A minibinder for ribosomal protein bL21

The target, large ribosomal subunit protein bL21 from the Patescibacteria group: MANTQAVIELSGHQHLVSKDDTFSVDQHLDLEVGKTFTTDQVLLVIEDDKATVGTPLVKGASVTLKVEELGKGKKIDISRFKAKSRYRRRKGHRQPQTKLTVTKISLK

The starting binder, 81 residues long: SLKNIKESFLELLLAILDEDDDRLIKNYFFFARVLLELYIRKGGKGSEKLERIFKELEKIYEEGNPTYENKEKVRKLVEEQ

Structure prediction before any mutation:
Amino acid sequence: MANTQAVIELSGHQHLVSKDDTFSVDQHLDLEVGKTFTTDQVLLVIEDDKATVGTPLVKGASVTLKVEELGKGKKIDISRFKAKSRYRRRKGHRQPQTKLTVTKISLK
Amino acid sequence: SLKNIKESFLELLLAILDEDDDRLIKNYFFFARVLLELYIRKGGKGSEKLERIFKELEKIYEEGNPTYENKEKVRKLVEEQ
């Protein structure tokens, strides 16, 4: 069975992915759960132990991703408007996270 | 083939040595690590030496000392493979 892996760049981060892999990104995507999208930001492809290195992108390569879960929306801290406790302002924030599944890795 | 993976890994190390763009250097290090790990996982011959060479190159760049002399030492090691 042919195994294809790719390195893609999303939200300033690189992800080594294979078909059916699931991973999360620190980004709010304006997409509904179940929708797919395709990115051409493919930096490296490995197919049957043959590597194709992008310079900077691998031409003709793309990765299709499905939105599996949308993280909690932007956390709005109501205390910012009512309580002015500056030194108690927490670093414990949650960035929006989107869970994605790789449905397809296409080379050309 | 594992031969192609090894060759691609070595070419990436040479590309790092010749590259001035910090963002490309970081990408090439990441790609080289991916290929090295794959080569090791597949039982590639001589993987310990390749790993040692890679770590030496990482050390040079991590310590901010990629002088001509230090880079040429690593280049010779790569070319011997």

The site lies mostly on the target's strands, where hydrophobic V7, L16, L43, L44, I46, A51 and V53 are joined by polar Q5, Q14 and K50, with D49 in a loop. The binder meets it with two helices. Its starting sequence is the first baseline, and any mutant that improves on the baseline replaces it. All structures and binding effects here are computed, not measured, and may be mistaken.

What does I5V/F30A do to the binder?

Prediction: The mutant scores below the baseline. In helix 1, I5 rests against target D49, while F30 in helix 2 covers target V7 and Q14. Shrinking both probably costs packing, though the mutant cannot be placed reliably on the target.

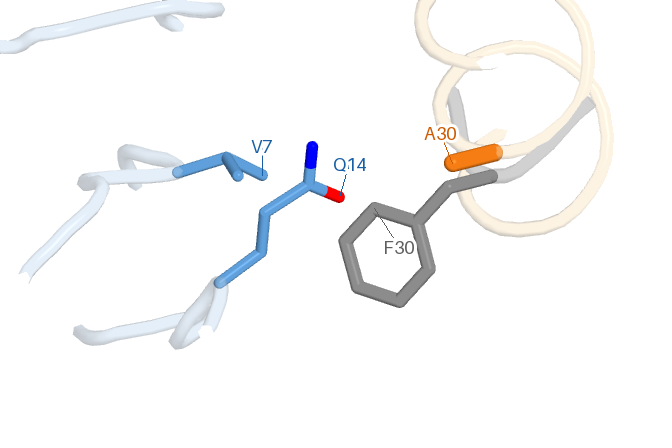
F30A beside target V7 and Q14, with the old side chain gray, the new one orange and target residues blue. Throughout, dashed lines are the polar contacts of just the one model drawn; some don't hold up in repeat predictions, and the text doesn't count them.

What if I5V comes as part of I5V/K42M?

Prediction: The calculation disfavors this pair too. Besides shortening I5, it removes the positive charge of K42, which grazes target D49. A lost attraction is plausible, but there is no dependable complex to check.

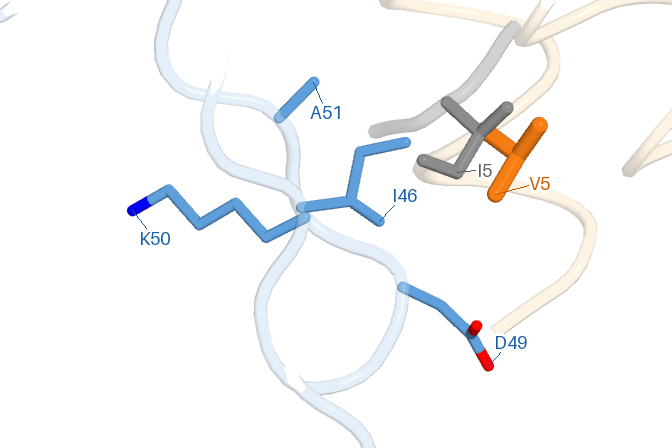
I5V near target I46, D49, K50 and A51.

How does N4L/R41I fare?

Prediction: It is expected to be a weaker binder. N4 lies against target K50 and hydrogen-bonds to the backbone of target A51, while R41 just reaches target Q5. The new arrangement is uncertain, but neither replacement side chain can form hydrogen bonds.

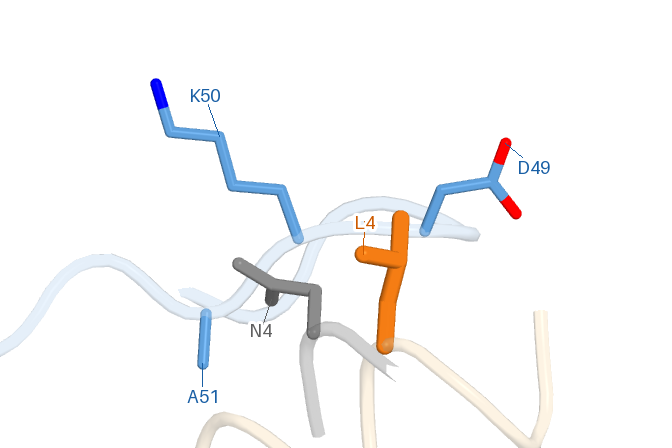
N4L beside target D49, K50 and A51.

What comes of I5V/V34F?

Prediction: It is far less likely to bind, by the model. V34 sits against target L16, and a phenyl ring may be too large for that space. No convincing complex emerges, and the share of I5V is unknown.

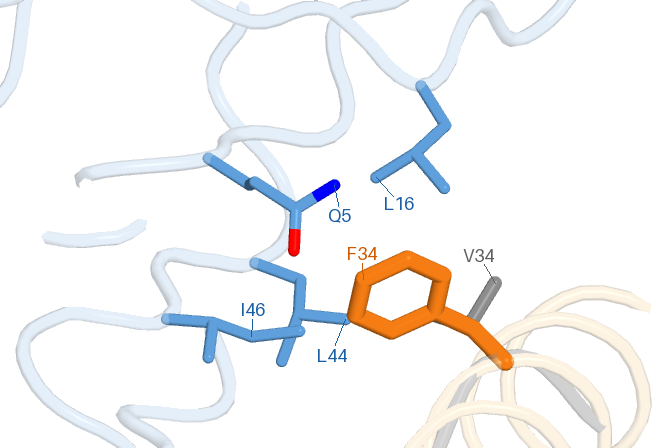
V34F laid onto the baseline complex, near target Q5, L16, L44 and I46.

And L12E/V34Y/L38F?

Prediction: It scores below the baseline. L12, V34 and L38 meet target V53, L16 and I46, respectively. A charge and two rings may fit these hydrophobic contacts poorly, although where the new side chains would sit is unresolved.

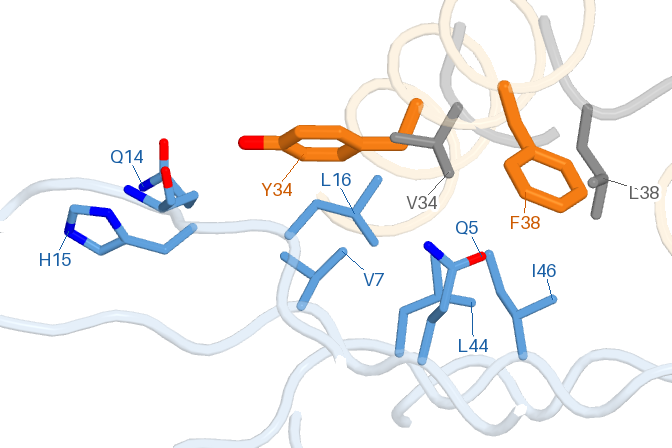
V34Y/L38F among target residues including Q14, L16, L44 and I46.

What happens with I5V/V34I?

Prediction: The calculation favors it, and it becomes the baseline. V5 still rests on target D49, while I34 keeps target L16 and also reaches target L44. The extra methyl group at position 34 probably fills a small gap, though the two substitutions are not separated here.

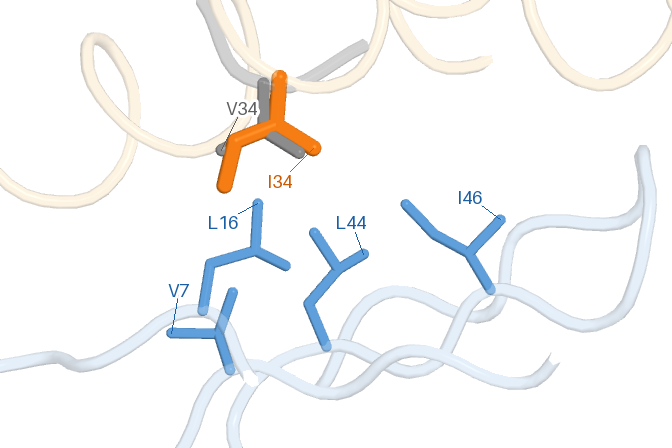
V34I beside target V7, L16, L44 and I46.

How does N27E/L35Y compare?

Prediction: It is expected to be a much weaker binder. N27 hydrogen-bonds to target Q14, and L35 nestles against target I46 and A51. A longer, charged side chain could disturb the bond, and tyrosine could crowd the strands, but the mutant has no trustworthy placement.

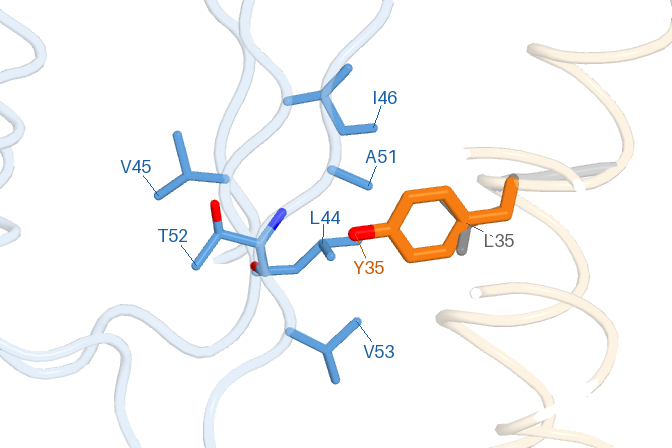
L35Y laid onto the baseline complex, near target L44, I46, A51 and V53.

What is the effect of S1N/N4H/I34V?

Prediction: The mutant is less likely to bind, by the model. The backbone hydrogen bond from S1 to target D49 fades to a faint contact. H4 leans on target K50 without the bond N4 makes to target A51, and V34 keeps target L16 but loses target L44. Any of these losses could matter.

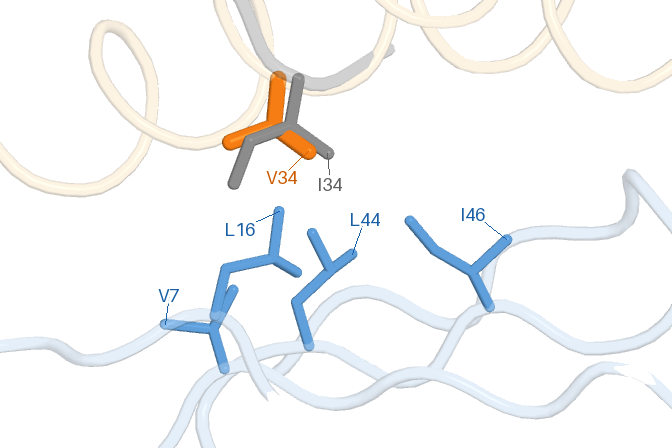
I34V beside target V7, L16, L44 and I46.

Where does N4K/F30L/L35I land?

Prediction: It scores below the baseline. K4 gives up the bond to target A51 and only skims target D49. L30 loses target V7 and hardly reaches target Q14, while I35 keeps target A51 but loses target I46. The bond from N27 to target Q14 also disappears, suggesting a general loosening.

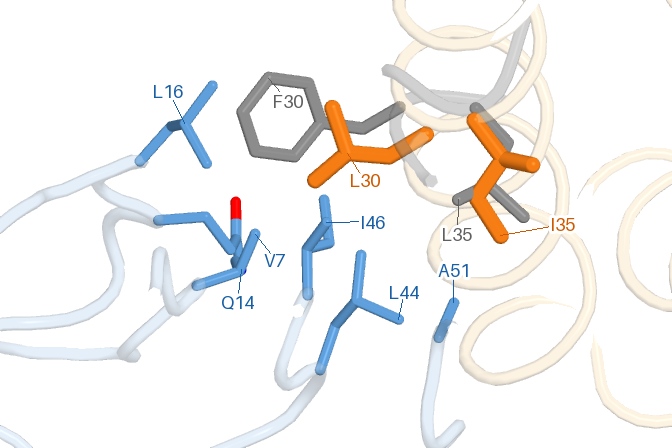
F30L/L35I with target V7, Q14, I46 and A51 among the residues shown.

What does L38Y do alone?

Prediction: It is expected to be a stronger binder, and Y38 is carried forward. In the baseline, L38 only brushes target I46 and D49. Tyrosine lies against both and hydrogen-bonds to the backbone and side chain of that aspartate. A ring with a polar tip seems to suit this boundary between hydrophobic strand and acidic loop. Nearby, L35 gains contact with target L44, and R41 bonds to target Q5.

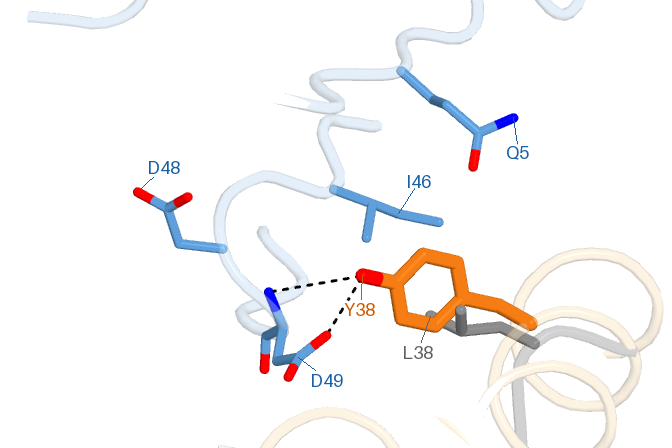
L38Y beside target Q5, I46, D48 and D49.

What about S8N/F30L/I34V?

Prediction: It scores above the baseline, and all three substitutions are kept. S8 scarcely meets target A51 and V53, whereas N8 settles against that alanine. L30 retains target Q14 but loses target V7, and V34 now reaches target L16 and L44 just as I34 does. Closer contact at position 8 may outweigh the lost ring, but S8N is not tested alone.

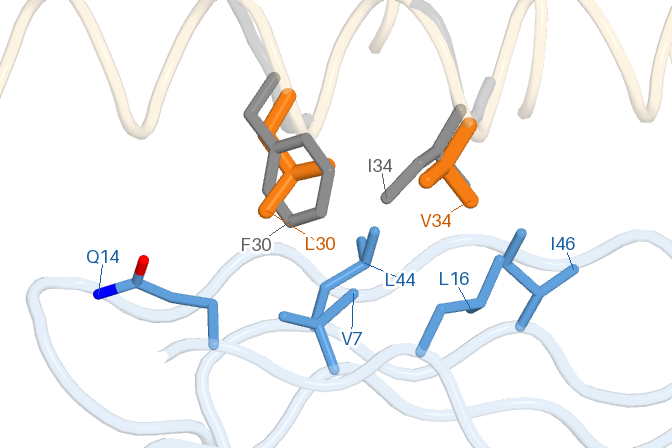
F30L/I34V near target V7, Q14, L16, L44 and I46.

What follows from V5I/L30F?

Prediction: The mutant is more likely to bind, by the model, and becomes the baseline. Both positions return to their starting residues. I5 extends beyond target D49 to target K50 and A51, and F30 recovers target V7 alongside target Q14. The broader packing apparently offsets the loss of the backbone bond between S1 and target D49.

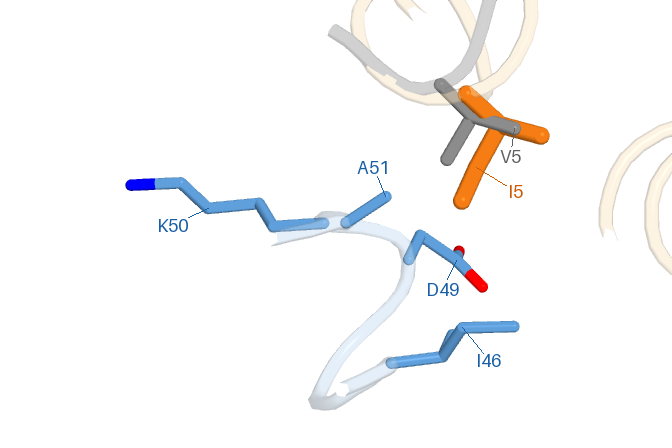
V5I beside target I46, D49, K50 and A51.

How does the binder respond to N4V/F31W?

Prediction: The calculation strongly disfavors it. Valine cannot reproduce the side-chain bond from N4 to target A51, and tryptophan may overfill the place of F31 against target L43, L44 and V53. Without a reliable complex, both explanations remain tentative.

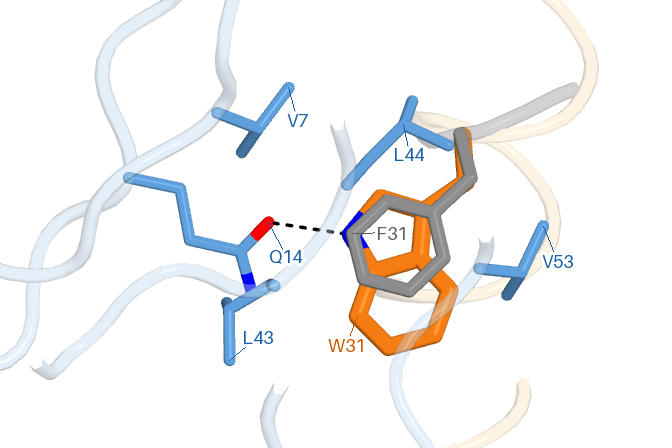
F31W near target V7, Q14, L43, L44 and V53.

What does L2R/R41K change?

Prediction: It scores far below the baseline. L2 rests on target D49, whereas R2 contacts target K50 and bonds to the backbone of target E47. The binder's N-terminus seems to shift: K3 makes a backbone bond to target A51, N4 loses its hold there, and L35 leaves that alanine too. K41 also drops the bond R41 makes to target Q5. New hydrogen bonds need not repay the contacts they displace.

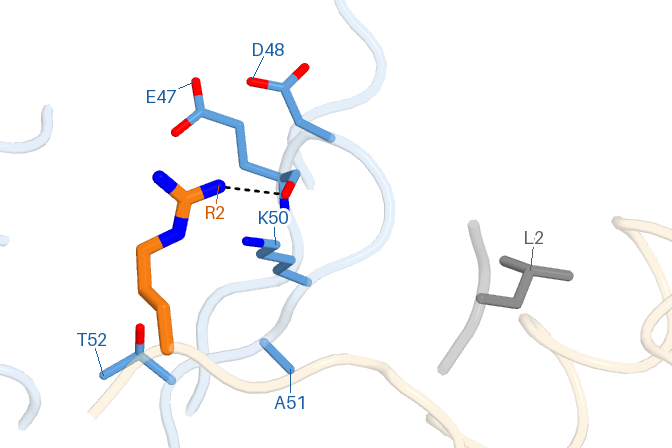
L2R near target E47, K50 and A51, with the old binder laid onto the new complex.

How does L2F/L12F turn out?

Prediction: It is expected to be a much weaker binder. The rings keep the leucines' partners, target D49 and V53, respectively. However, F31 loses target V53, and both V34 and L35 lose target L44. Added bulk may be propping helix 2 away from the strands.

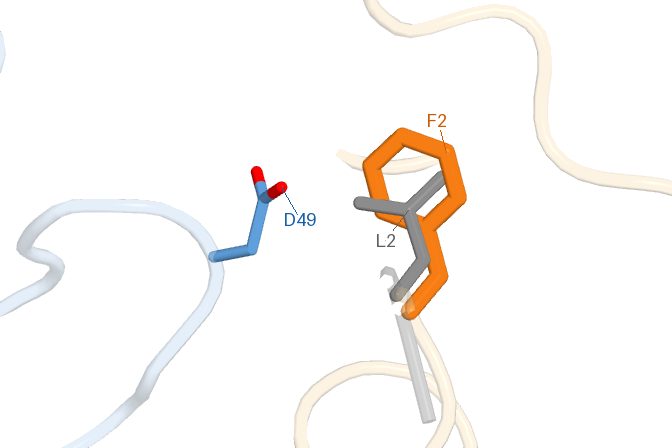
L2F beside target D49.

What results from L35Y/Y38I/K42E?

Prediction: It is far less likely to bind, by the model. Tyrosine may crowd the spot where L35 meets target L44, I46 and A51. I38 lacks the hydroxyl that bonds to target D49, and K42E swaps that aspartate's salt-bridge partner for a like charge. These are inferences from the baseline, since the mutant's placement is unsettled.

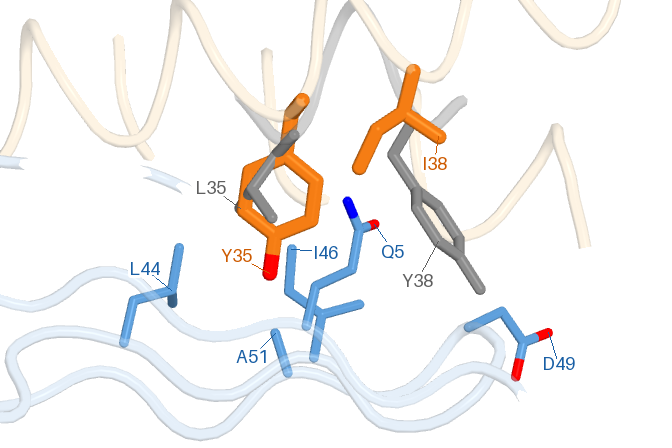
L35Y/Y38I near target Q5, L44, I46, D49 and A51.

And L35I/R41A?

Prediction: It scores far below the baseline. I35 keeps the leucine's partners, target L44, I46 and A51, so its own contacts do not explain the drop. A41 loses the bond to target Q5, L2 leaves target D49, and N4 releases target K50 and A51. Those losses probably outweigh the contact F31 gains with target V7.

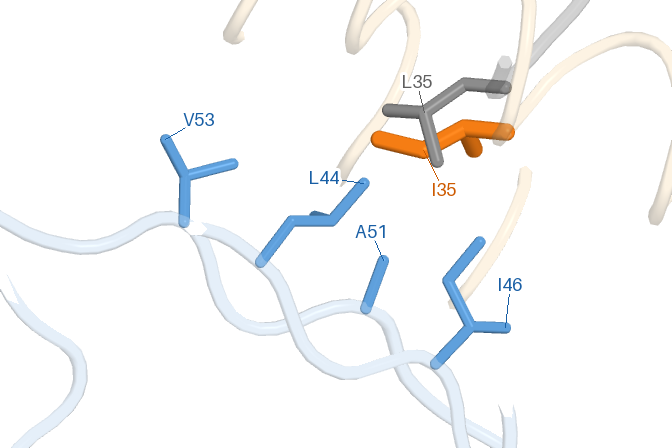
L35I beside target L44, I46, A51 and V53.

The best design overall is the baseline reached with V5I/L30F. It differs from the start only by S8N/L38Y, yet is predicted to be a far stronger binder, with a confidently modelled interface.

Its sequence: SLKNIKENFLELLLAILDEDDDRLIKNYFFFARVLLEYYIRKGGKGSEKLERIFKELEKIYEEGNPTYENKEKVRKLVEEQ

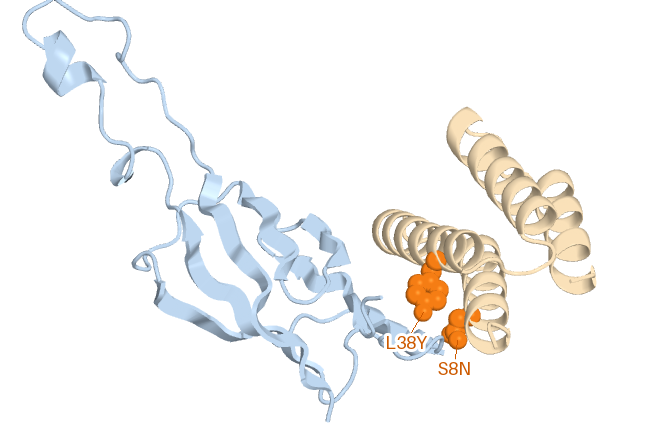
The final complex, with the target pale blue, the binder pale orange and the S8N/L38Y side chains as orange spheres.

For this target, the predictions favor a closely fitted hydrophobic center: F30 over target V7 and Q14, F31 on target L43, L44 and V53, valine or isoleucine at binder position 34 against target L16, and L35 on target L44, I46 and A51. In helix 1, I5 and N8 cover target A51, and L12 meets target V53.

Around that center they favor polar partners. The clearest is Y38, the only substitution tested alone, which spans target I46 and D49. The best design also pairs N4 with the backbone of target A51, N27 with target Q14, R41 with target Q5 and K42 with target D49. The changes to avoid, all judged from combined substitutions, are aromatic rings at binder positions 2, 12, 34 and 35, tryptophan at 31, isoleucine at 35, and replacements that remove those polar partners.